Side-chain replacements in a nanobody against a YlxR domain-containing protein

The target is a YlxR domain-containing protein from Eubacteriales.

Target sequence: MKSNPRTPERRCIGCMESFPQKSLLRIALFDSKLQVDTTGKAKGRGVYVCKNHKCIDIAEKKRGLCRSFKQNFRGEDLDNIFQEVRQLIDKEKQD

Starting nanobody, numbered sequentially rather than by an antibody scheme: EVQLVESGGGVVQPGGSLRLSCAASGFTIKDFIMYWYRQAAGIERELIATIDLSGNTNYVDSVKGRFTISRDNSENTMYLQMNSLRAEDTGLYYCARFRVFSSGFDYWGQGTLVTVSS

All structures and binding outcomes here are computed predictions of the interface, and none has been checked by experiment.

The first variant replaces L with N at position 53, in the binder's CDR2, and is predicted to compromise affinity relative to the starting design, which serves as the baseline. L53 packs against E84, Q87 and L88 on a target helix, whereas the N53 variant cannot be placed reliably on the target. Asparagine is polar, so it probably makes a poor substitute for leucine against L88 and the carbon stems of its neighbours.

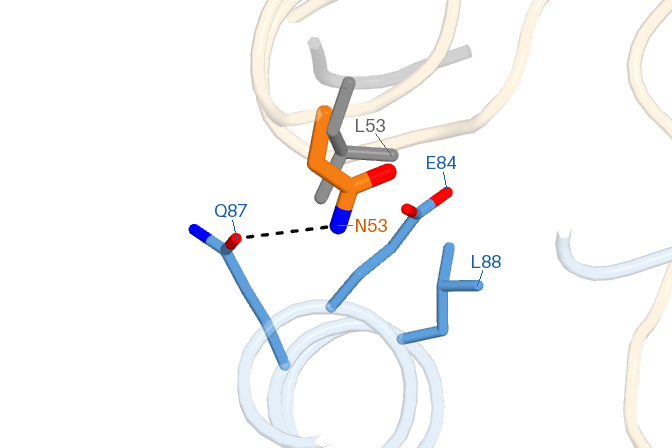
L to N at binder position 53, with the old side chain in gray, the new one in orange and target residues E84, Q87 and L88 in blue. Dashes in these pictures mark polar contacts in a single prediction; some don't hold up in repeat predictions, and the text doesn't count them.

For predicted binding, R to Y at position 99 in CDR3 is very harmful. In the baseline, R99 lies against target E92 and forms a salt bridge with it. Tyrosine keeps the bulk but drops the positive charge, which suggests that the ion pair matters. The modelled complex is too uncertain to show what the ring does instead.

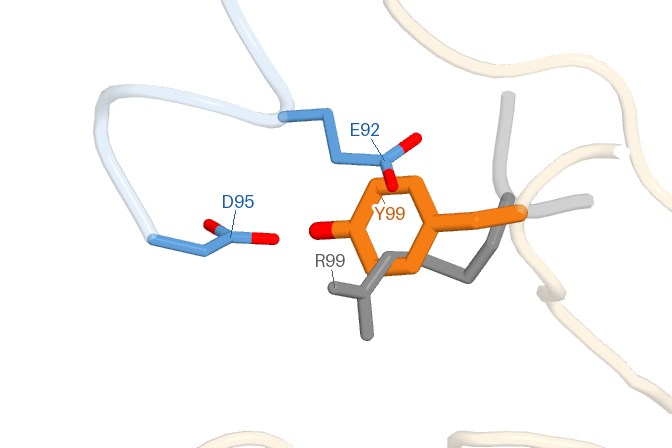
R to Y at position 99, laid onto the baseline pose, with target E92 and D95.

Introducing D to Q at position 31 in CDR1 together with N to V at position 58 in CDR2 sharply decreases predicted affinity. Binder D31 rests on target K91 and pairs with its charge, while binder N58 hydrogen bonds to target Q35. Glutamine is neutral and the valine side chain cannot hydrogen bond, so either replacement could be costly. The variant has no dependable binding pose, and the loss cannot be divided between the two.

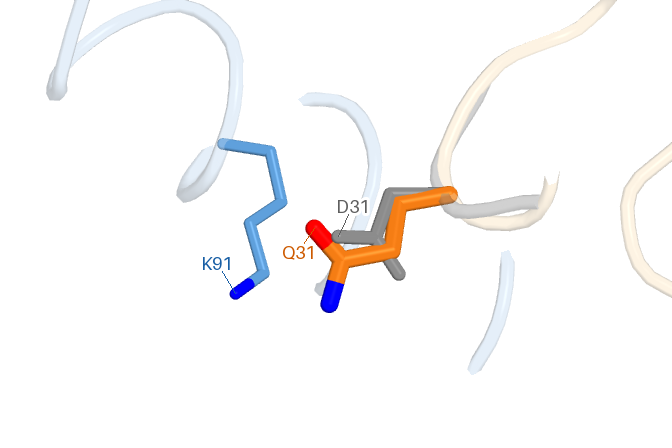
D to Q at position 31, laid onto the baseline pose, with target K91.

Computed affinity following D to W at position 31 turns out far lower. The salt bridge to target K91 is again impossible, this time with no other replacement involved, and no convincing complex emerges. An indole ring can lie along a lysine chain, but this site appears to prefer a small acid. Lost charge and added bulk may both contribute.

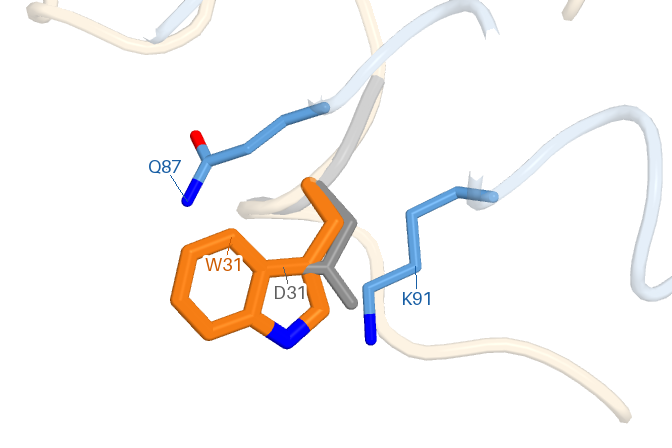
D to W at position 31, laid onto the baseline pose, with target Q87 and K91.

The N to D replacement at position 58 weakens predicted affinity. Aspartate is nearly the same shape as the asparagine that hydrogen bonds to target Q35, but it is charged and its side chain can only accept hydrogen bonds. The missing donor or the extra negative charge could be responsible, although the variant's placement is too doubtful to tell which.

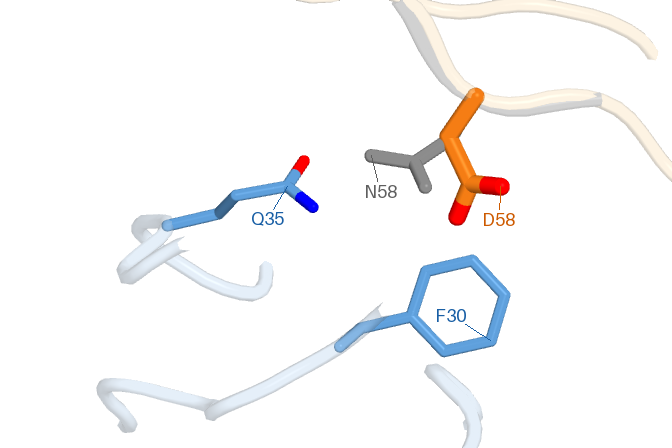
N to D at position 58, laid onto the baseline pose, with target F30 and Q35.

For modelled binding, R to Y at position 97 in CDR3 is severely detrimental. R97 forms a salt bridge with D95, the last residue of the target chain, and with tyrosine the binder finds no well-defined position. As at position 99, the likely lesson is that this acidic stretch of the target calls for a positive partner.

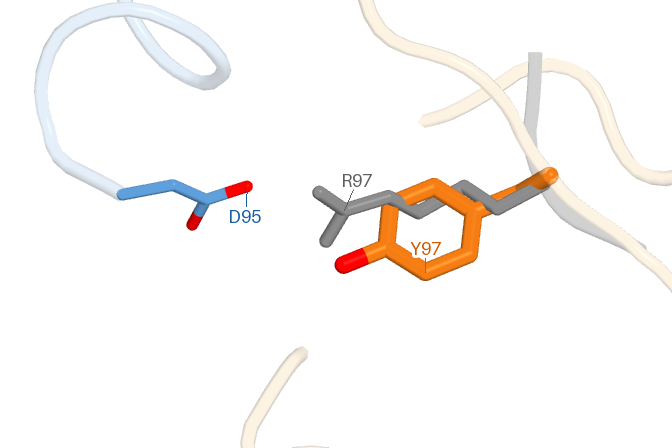
R to Y at position 97, laid onto the baseline pose, with target D95.

Introducing S to G at position 102 in CDR3 greatly decreases expected affinity. S102 only grazes target E92, and the glycine variant yields no trustworthy pose, so the contacts do not explain the result. One possibility is that glycine, with its greater backbone freedom, loosens the loop beside binder V100 and F101, which hydrogen bond to the target through the backbone.

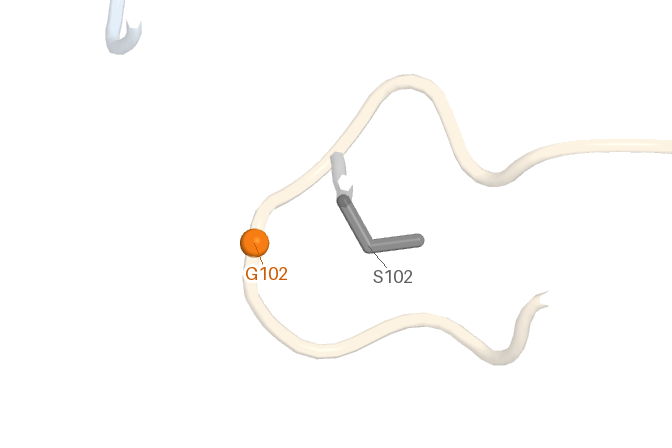
S to G at position 102, with no target residue close enough to be drawn.

Predicted affinity after F to Y at position 32 in CDR1 comes out much lower. F32 packs against target K91, and adding a hydroxyl to the ring leaves the binding geometry unresolved. The ring may occupy a place where a longer, polar tip is hard to accommodate without disturbing its surroundings.

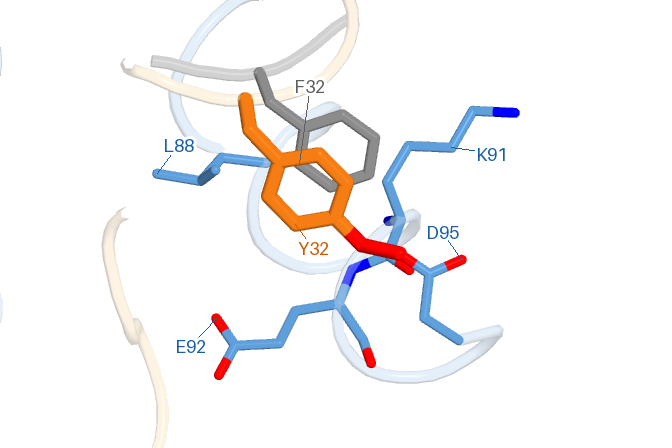
F to Y at position 32, with target L88, K91, E92 and D95.

The D to R replacement at position 52 in CDR2 strongly boosts predicted affinity, and this variant becomes the baseline. D52 sits against target E84, putting like charges close together. R52 forms a salt bridge with E84 instead, packs against E84 and Q35, and hydrogen bonds to Q35 and the backbone of target V36. The gain plausibly comes from turning repulsion into attraction while engaging a target helix and strand at once.

Other contacts shift as well. Binder R97 gains a salt bridge to target E92, and binder F98 and V100 gain packing on target T39 and E92, respectively. Binder I33 and Y35 stop packing on target T38, and framework D61 loses its salt bridge to target K43.

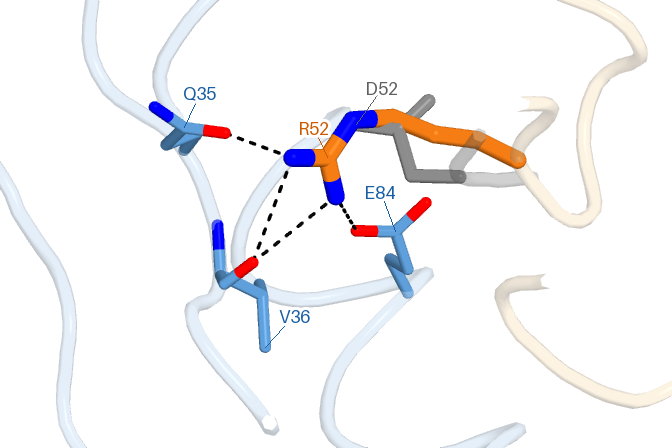
D to R at position 52, with target Q35, V36 and E84.

Against this new baseline, R to N at position 52 is harmful to predicted binding. N52 still touches target E84 and hydrogen bonds to it, but gives up the salt bridge and the links to target Q35 and V36. Binder N58 takes up a hydrogen bond to Q35, while binder R97 loses its salt bridge to target E92 and V100 its packing there. A short neutral amide seems to do only part of arginine's job.

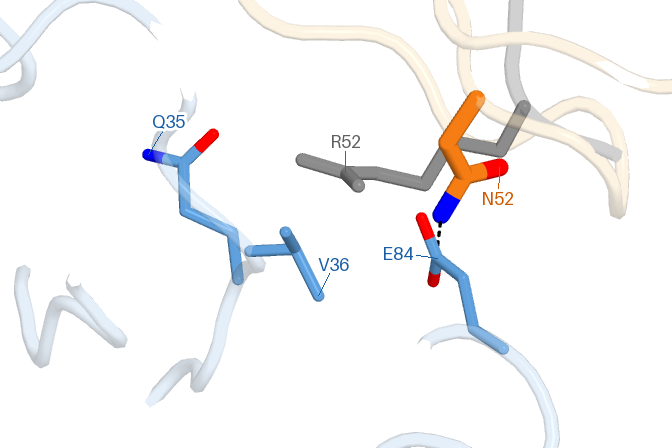
R to N at position 52, with target Q35, V36 and E84.

Introducing R to T at position 52 decreases computed affinity by a wide margin. Threonine hardly reaches target E84 and keeps none of arginine's bonds. Binder N58 again bonds to target Q35, and CDR3 rearranges its contacts with target T38 and E92, losing the R97 salt bridge to the latter. Threonine's failure even to hydrogen bond with E84 may be why it costs more than asparagine.

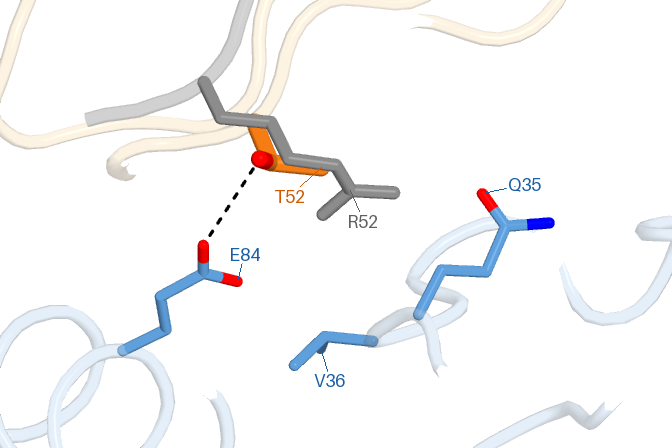
R to T at position 52, with target Q35, V36 and E84.

Modelled affinity following R to K at position 52 turns out far lower. Lysine keeps the positive charge, yet the variant does not settle into a credible complex, so charge opposite target E84 appears insufficient. Arginine's flat guanidinium group reaches farther and donates hydrogen bonds across a broad edge. Lysine's compact amino group probably cannot serve target Q35, V36 and E84 together.

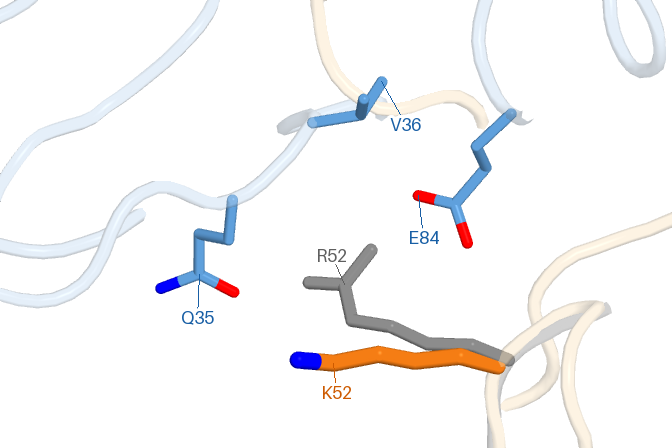
R to K at position 52, laid onto the baseline pose, with target Q35, V36 and E84.

The F to Y replacement at position 32, now made with R52 present, again badly compromises predicted affinity. In this baseline F32 packs against target K91 and E92. Y32 stays on K91 and adds hydrogen bonds to its backbone and to target D95, but no longer packs on E92. Binder R97 loses its salt bridge to E92, and binder Y35 and F98 come away from target T39, although binder I33 and V100 gain some packing. The new hydrogen bonds apparently do not repay the disturbance around them.

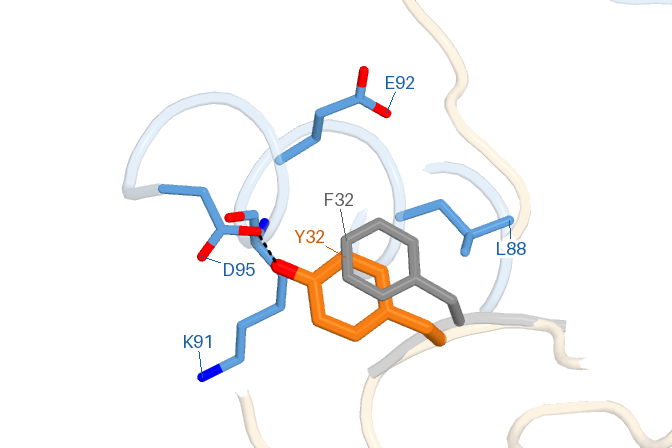
F to Y at position 32 in the R52 design, with target L88, K91, E92 and D95.

For expected binding, R to T at position 52 combined with T to K at position 57 is very damaging. T52 once more only brushes target E84, and the bonds to target Q35 and V36 disappear, as does the salt bridge from binder R97 to target E92. Position 57, also in CDR2, makes no lasting contact as either threonine or lysine. Since T52 alone causes a large drop, it is probably enough to explain this one, and K57 offers no evident rescue.

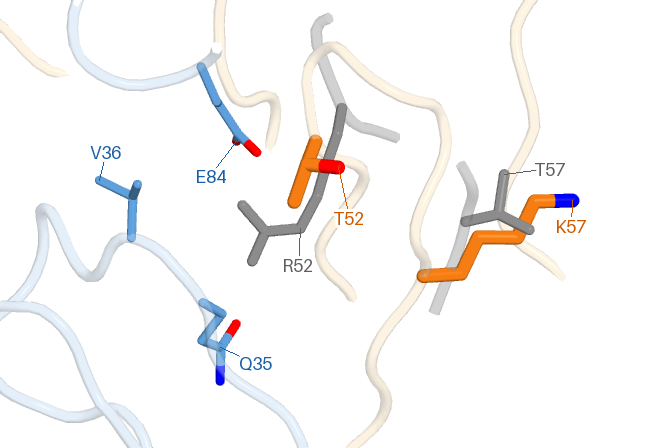
R to T at position 52 and T to K at position 57, with target Q35, V36 and E84.

Introducing F to L at position 101 together with D to A at position 106, both in CDR3, increases predicted affinity, and both pass into the baseline. Like F101, L101 packs against target K51, I89, E92 and K93 and makes a backbone hydrogen bond to E92, so these contacts do not require an aromatic ring. Next door, binder V100 trades packing on E92 for packing on target T38 and L88. Position 106 has no steady contact before or after. The smaller leucine may let the loop seat better, or removing an acid may alter the loop's shape or electrostatics, but neither replacement is tested alone.

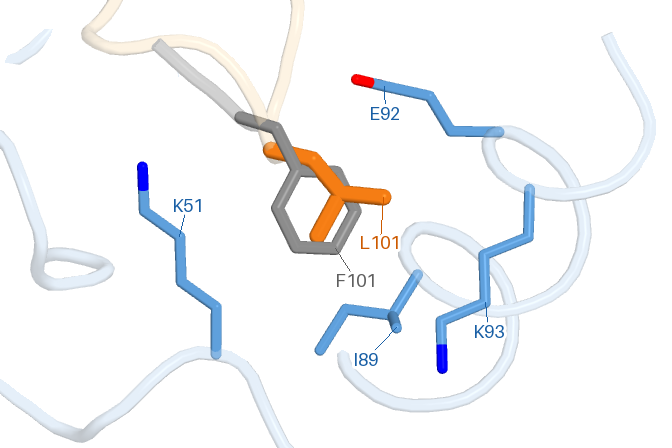
F to L at position 101, with target K51, I89, E92 and K93.

Predicted affinity following S to K at position 102 turns out higher, and K102 joins the baseline. Serine and lysine alike make only glancing contact with target K51 and E92, so direct contacts do not account for the gain. The visible difference is that binder R99 gains packing against E92. Added positive charge near that acid, or an effect on loop conformation, may help; a conformational role would also fit the loss seen with glycine.

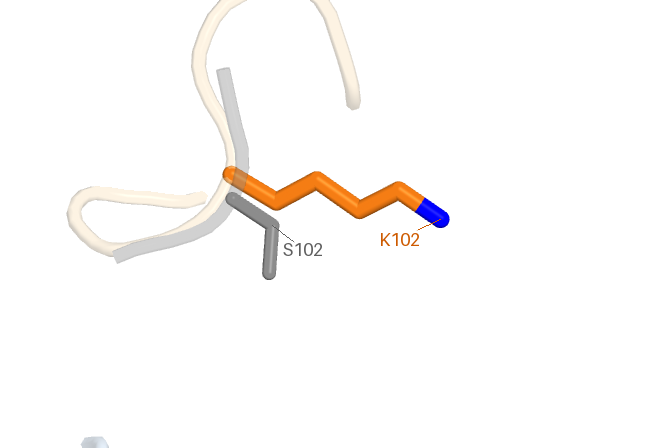
S to K at position 102, with no target residue near enough to be drawn.

The S to N replacement at position 103 in CDR3 leaves predicted affinity about the same, and the baseline keeps serine. S103 packs against target K22 and hydrogen bonds to its backbone and to target K51. N103 preserves all of this and adds a hydrogen bond to the backbone of target L24. The extra bond brings no clear benefit, perhaps because it only offsets the cost of stripping water from the larger amide.

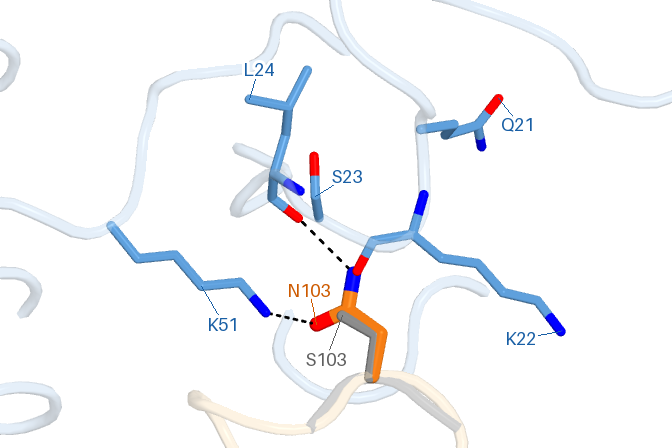
S to N at position 103, with target Q21, K22, S23, L24 and K51.

For computed binding, R to M at position 52 together with S to E at position 103 is highly unfavorable. M52 packs against target Q35 but makes none of arginine's polar bonds to Q35, V36 and E84. E103 stays against target K22 and forms a salt bridge with target K51, but loses the hydrogen bond to the K22 backbone. Elsewhere on the binder, L53 and N58 gain hydrogen bonds, while I33 and V100 lose packing on the target helix. The other results at position 52 make the loss of arginine the likelier cause, though the effect of E103 is not isolated.

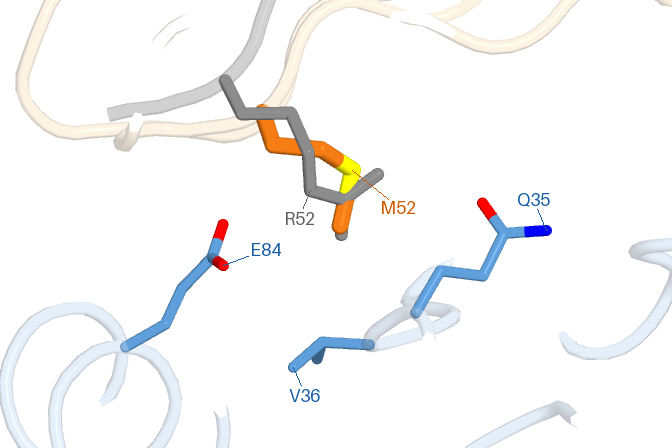
R to M at position 52, with target Q35, V36 and E84.

The best design overall carries D to R at position 52, F to L at position 101, S to K at position 102 and D to A at position 106. It is predicted to bind far better than the starting nanobody, and its interface is modelled with confidence.

Final sequence: EVQLVESGGGVVQPGGSLRLSCAASGFTIKDFIMYWYRQAAGIERELIATIRLSGNTNYVDSVKGRFTISRDNSENTMYLQMNSLRAEDTGLYYCARFRVLKSGFAYWGQGTLVTVSS

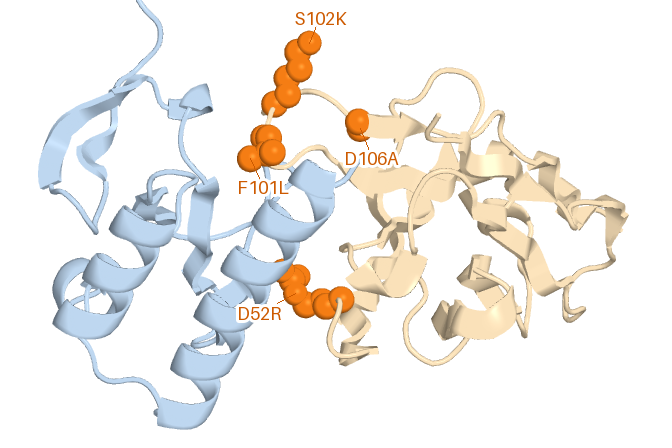
The whole final complex, with the target in pale blue, the binder in pale orange and the side chains that differ from the start as orange spheres.

The predictions favor a binder that matches the charges along the target's C-terminal helix and tail. The clearest preference is for arginine at binder position 52, where it pairs with target E84 and bonds to the strand at Q35 and V36. Arginines at positions 97 and 99 meet the acidic patch of target E92 and D95, and aspartate at position 31 meets target K91. Around these ion pairs, the models favor nonpolar packing from binder F32 and L53, with I33, F98, V100 and L101 also lying against the target and Y35 hydrogen bonding to target T38. Leucine at 101 is supported only in company with alanine at 106. Lysine is the best residue tried at 102 despite its scant contact, and either serine or asparagine suits 103.

The predictions argue against giving up arginine at position 52, even for lysine, and against exchanging the charged residues at 31, 97 or 99 for aromatic ones. They also disfavor tyrosine at 32 and, as tested in the starting design, asparagine at 53, aspartate at 58 and glycine at 102. Extra hydrogen bonds do not by themselves improve predicted binding to this target, and the favored designs keep the surrounding salt bridges to the helix and tail intact.